Interviewer: The target is an HNH endonuclease from Nostoc, possibly a single domain of it. Its sequence is: MTKVFILDANQEPLYPVRISHARLLLSQGKATVFQRYPFTIILKESLSNLKLEQLGFKIHPSIKIIRNS

The starting minibinder, our first lead, is: NNEEKEFSAAELRELIAELTRSFENFKAENAAIMAKAAEDDDPDPEEFDATVYVLEMHMAYQMLIRTLKAQLAELEQ

Where does it sit?

Designer: Its two helices and their connecting loop lie across target helices, strands and loops, on a mix of hydrophobic and charged residues. All structures and binding outcomes here are computed, not measured.

Interviewer: Does predicted binding rise with the binder mutations Leu15→Trp and Met63→His?

Designer: No, it falls steeply. Leu15 rests on target Phe57, and Met63 on target Glu45, Leu52 and Ile59. The variant has no reliable placement, so I can only infer that one or both rings fit poorly.

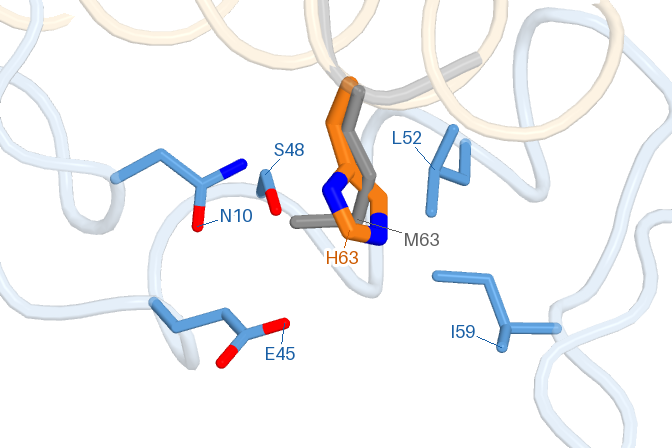
Met63→His near target Glu45, Leu52 and Ile59, with the old side chain gray, the new one orange and target residues blue. Each close-up shows one of several predicted models, with close polar atoms joined by dashes; the text counts only contacts that most of the models share.

Interviewer: Is the variant with Leu19→Trp and Ala60→Met predicted to bind more strongly?

Designer: No, it appears much weaker. Leu19 also meets target Phe57, while Ala60 tucks against target Lys51 and Leu52. Both mutations add bulk where room may be scarce, and no convincing complex emerges.

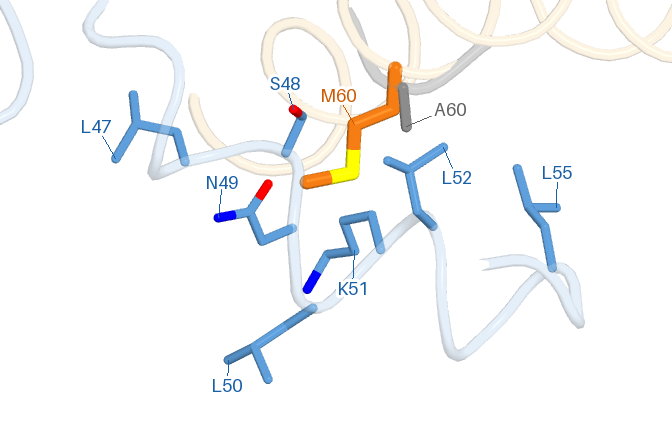
Ala60→Met beside target Lys51 and Leu52.

Interviewer: Which way, if any, would Leu55→Tyr and Tyr61→Val move modelled binding?

Designer: Sharply downward. Binder Leu55 nestles among target Ile6, Leu14, Leu25 and Leu43, and Tyr61 leans on the target's own Leu55. The variant's placement is uncertain. Tyrosine may be too large for that greasy patch, or valine too short to replace a ring.

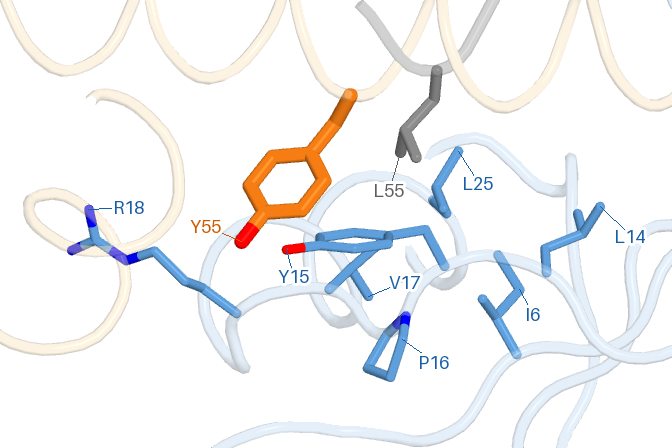
Leu55→Tyr with target Ile6, Leu14 and Leu25.

Interviewer: Where does the variant with Asp41→Ala and Asp42→Val land relative to the current lead?

Designer: Below it in predicted binding. In the binder's loop, Asp41 forms a salt bridge with target Arg18 and hydrogen bonds with target Ile19 and Ser20, while Asp42 grazes that serine. Two nonpolar replacements may suit this polar spot poorly, though there is no dependable structure to check.

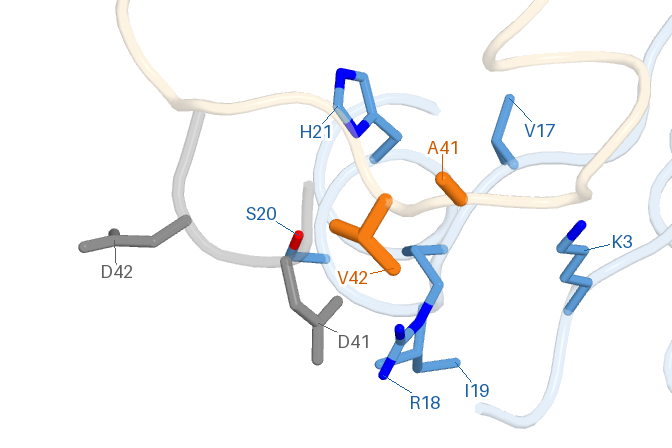
Asp41→Ala and Asp42→Val near target Arg18, Ile19 and Ser20.

Interviewer: Predict how Glu47→Lys and Glu56→Phe shift affinity.

Designer: Downward; it likely drops a long way. Glu47 touches target His21, and Glu56 lies on target Leu47 while pairing with target Lys51. The variant finds no clear position. Phenylalanine cannot keep that salt bridge, but the charge reversal could matter too.

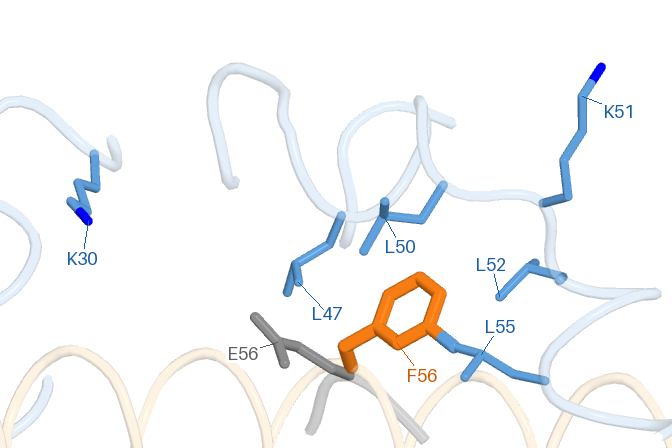
Glu56→Phe beside target Leu47 and Lys51.

Interviewer: Does computed binding rise after Lys27→His and Gln62→Glu?

Designer: Yes, it rises, and this becomes the current lead. Lys27 only brushes target Tyr15, whereas histidine packs against it and hydrogen bonds to it. Glu62 turns a glancing contact into a hydrogen bond with target Asn10, although it approaches the like charge of target Asp8. Binder Met59 also gains target Leu47 and Ser48. Neither mutation can take sole credit.

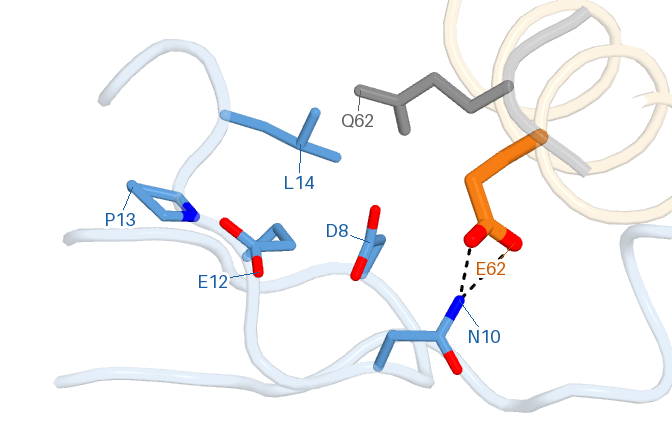
Gln62→Glu among target Asp8, Asn10 and Glu12.

Interviewer: Are Asp40→Trp and Phe48→Met predicted to strengthen binding?

Designer: No, it appears far weaker. Asp40's backbone hydrogen bonds to target His21, and Phe48 covers target Leu24, Leu25 and Gln28. No trustworthy arrangement results. Methionine may cover that helix less well, or tryptophan may disturb the binder's loop.

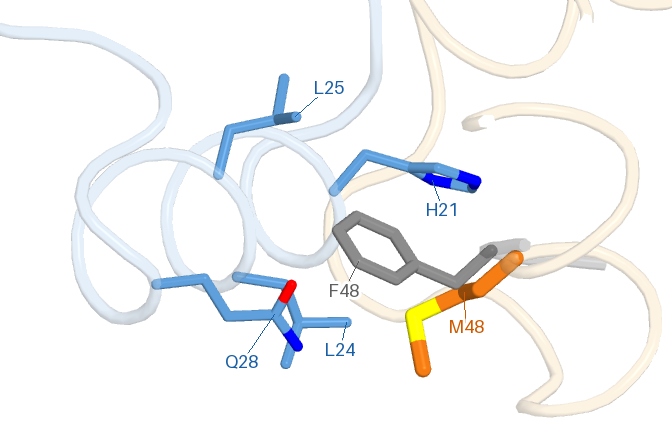
Phe48→Met facing target Leu24, Leu25 and Gln28.

Interviewer: In what direction would Glu39→Ser and Tyr53→Phe move predicted binding?

Designer: Steeply downward. Phe53 keeps tyrosine's contact with target Lys51, but Ser39 loses glutamate's salt bridge to target Lys3 and backbone hydrogen bond to target Arg18. Neighbouring bonds to target Ser20 and His21 also vanish, suggesting an unsettled loop, though the missing tyrosine hydroxyl may contribute.

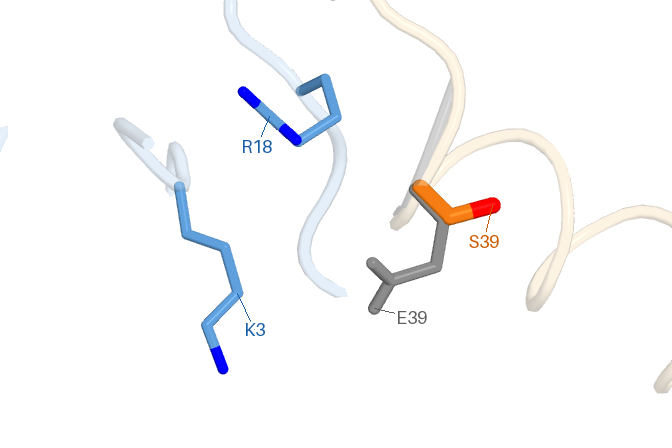
Glu39→Ser with target Lys3 and Arg18.

Interviewer: Where do Asp41→Gly and Leu68→Ala land against the current lead?

Designer: Above it in predicted binding, so both carry forward. Gly41 gives up the salt bridge to target Arg18, but its backbone bonds to that arginine, as do those of binder Lys36 and Asp42. Glycine's flexibility may let the loop resettle. Ala68 largely withdraws from target Ile65, which binder Phe7 now reaches. Their separate effects are unknown.

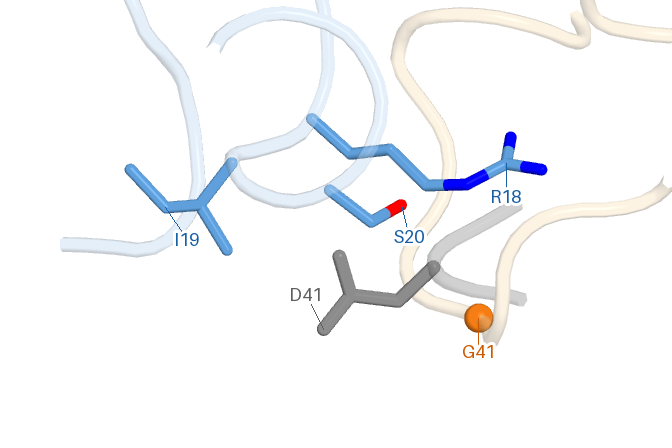
Asp41→Gly near target Arg18, Ile19 and Ser20.

Interviewer: Predict the shift in affinity from Glu47→Arg and Arg66→Pro.

Designer: It likely drops heavily. In the current lead, Glu47 pairs with target Arg18, and Arg66 rests on target Asn10. The variant cannot be placed reliably. Arg47 could repel that target arginine, while proline tends to break helices.

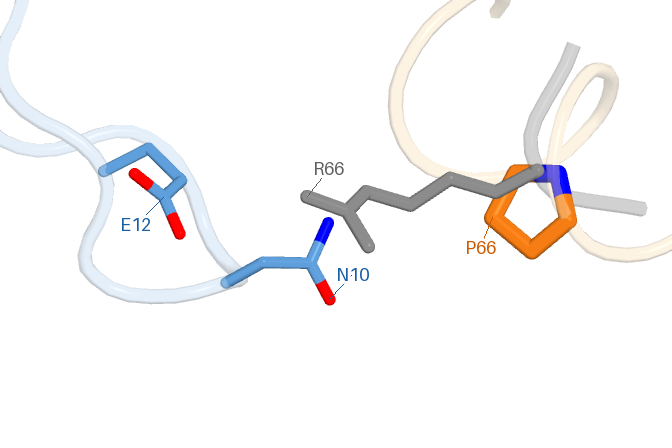
Arg66→Pro beside target Asn10 and Glu12.

Interviewer: Does modelled binding rise after Thr51→Val and Glu62→Gln?

Designer: Yes, it rises, making this the current lead. Restoring Gln62 trades the bond to target Asn10 for one to target Asp8, plausibly relieving charge repulsion. Val51 touches target His21 less than threonine does, while binder Glu47 gains packing and a hydrogen bond there. Either mutation could be responsible.

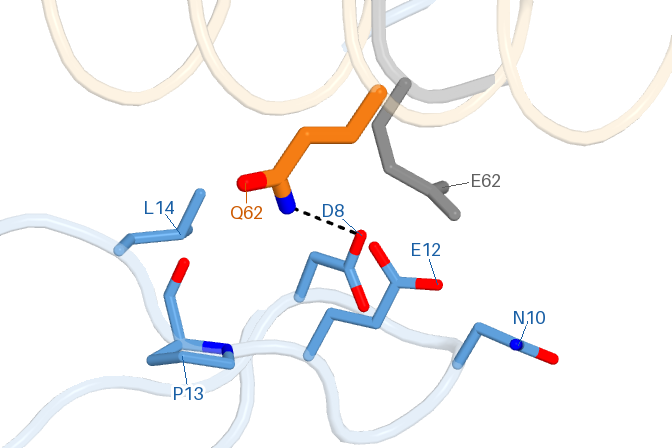
Glu62→Gln among target Asp8, Asn10 and Glu12.

Interviewer: Is the variant with Thr67→Tyr and Ala68→His expected to bind more strongly?

Designer: No, it appears much weaker. Thr67 fits against target Ile59, Ile63 and Ile65, with Ala68 skimming the last. The variant sits differently, putting Tyr67 on target Phe34 and Gln35 and bonding His68 to target Gln11. Perhaps the isoleucine patch cannot accommodate the rings.

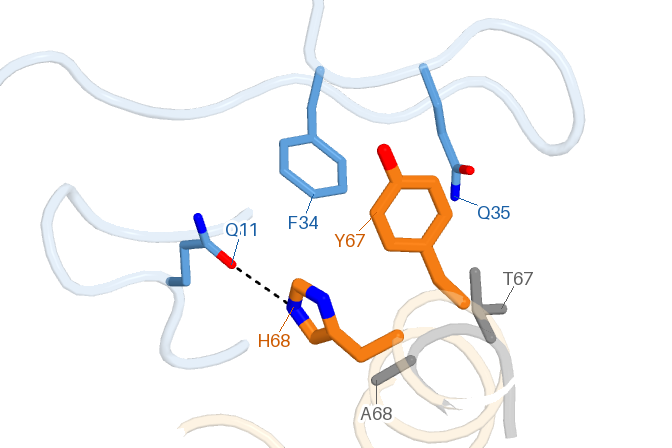
Thr67→Tyr and Ala68→His with target Gln11, Phe34 and Gln35.

Interviewer: Which way would Leu55→Trp and Gln62→Arg move computed binding?

Designer: Far downward. Binder Leu55 contacts target Ile6 and Leu14, and Gln62 bonds to target Asp8; the variant has no credible placement. A second large ring at position 55 again suggests crowding, although neither appears alone.

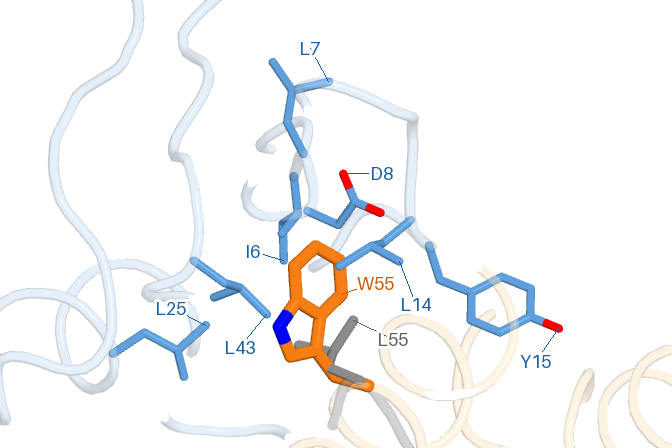
Leu55→Trp near target Ile6, Leu14 and Leu43.

Interviewer: Where does the variant with Phe48→Trp and Met63→Ile land?

Designer: Far below the current lead in predicted binding. Trp48 keeps target His21, Leu24 and Leu25 but loses Gln28, and Ile63 retains methionine's partners, target Glu45 and Ile59. Binder Glu47 loses its hydrogen bond to target His21. Such modest changes don't explain so large a drop.

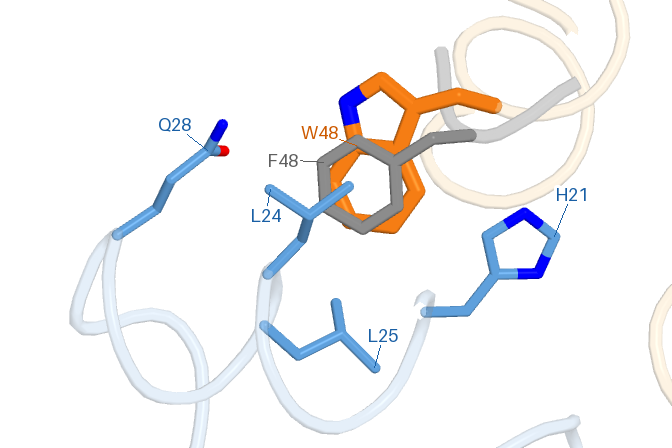
Phe48→Trp facing target His21, Leu24, Leu25 and Gln28.

Interviewer: Predict how His27→Met and Met57→Gln shift affinity.

Designer: It likely falls sharply. Met27 still touches target Tyr15 but lacks histidine's hydrogen bond. Gln57 exchanges packing on target Lys51 and Leu55 for a bond to that leucine's backbone and contact with target Phe57, which binder Leu19 loses. The new contacts apparently fail to compensate.

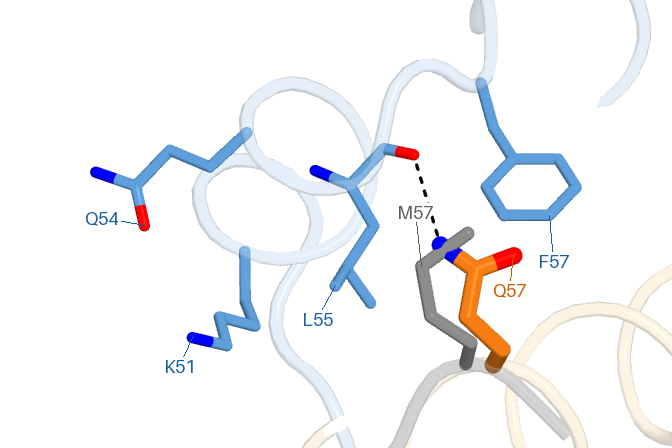
Met57→Gln beside target Lys51, Leu55 and Phe57.

Interviewer: Does predicted binding rise after Met57→Phe and Met63→Ser?

Designer: No, it falls greatly. Met57 lies on target Lys51 and Leu55, and Met63 on target Glu45 and Ile59, but neither replacement holds a consistent contact. Flexible methionines may follow this surface better than a rigid ring or a short polar group.

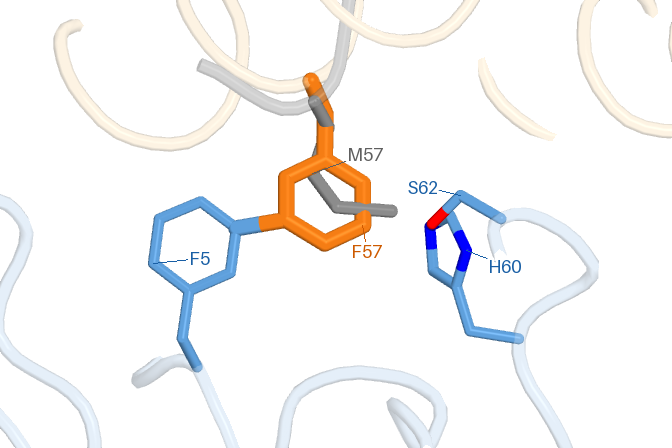
Met57→Phe with target Phe5, His60 and Ser62.

Interviewer: Which design comes out best overall?

Designer: The one carrying Lys27→His, Asp41→Gly, Thr51→Val and Leu68→Ala, with Gln62 restored. It is predicted to bind far better than the start, through a confidently modelled interface. Its sequence is: NNEEKEFSAAELRELIAELTRSFENFHAENAAIMAKAAEDGDPDPEEFDAVVYVLEMHMAYQMLIRTAKAQLAELEQ

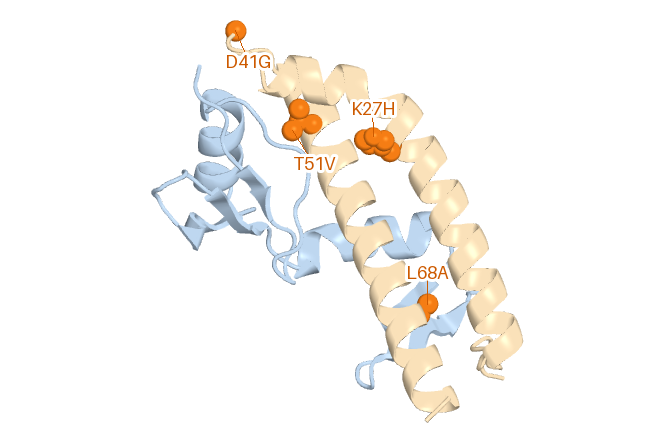
The final complex, with the target pale blue, the binder pale orange and side chains that differ from the start as orange spheres.

Interviewer: What does this target want from a binder?

Designer: The predictions favor a second helix with closely fitted hydrophobic side chains: Phe48 on target Leu24 and Leu25, Leu55 on target Ile6 and Leu14, and Met57, Ala60, Met63 and Leu64 along the target stretch from Glu45 to Ile59. Compact Thr67 suits the target's isoleucine patch.

Around that core, they favor matched polar partners: acidic Glu47 and Glu56 for target Arg18 and Lys51, neutral Gln62 for target Asp8, and hydrogen-bonding His27 for target Tyr15. A loop containing Gly41 offers its backbone to target Arg18.

They disfavor variants that add bulky rings at packed positions, replace the interface methionines at 57 and 63, remove the glutamates at 39, 47 or 56, or put proline in the helix. Since the mutations all come in pairs, each single-position preference remains an inference.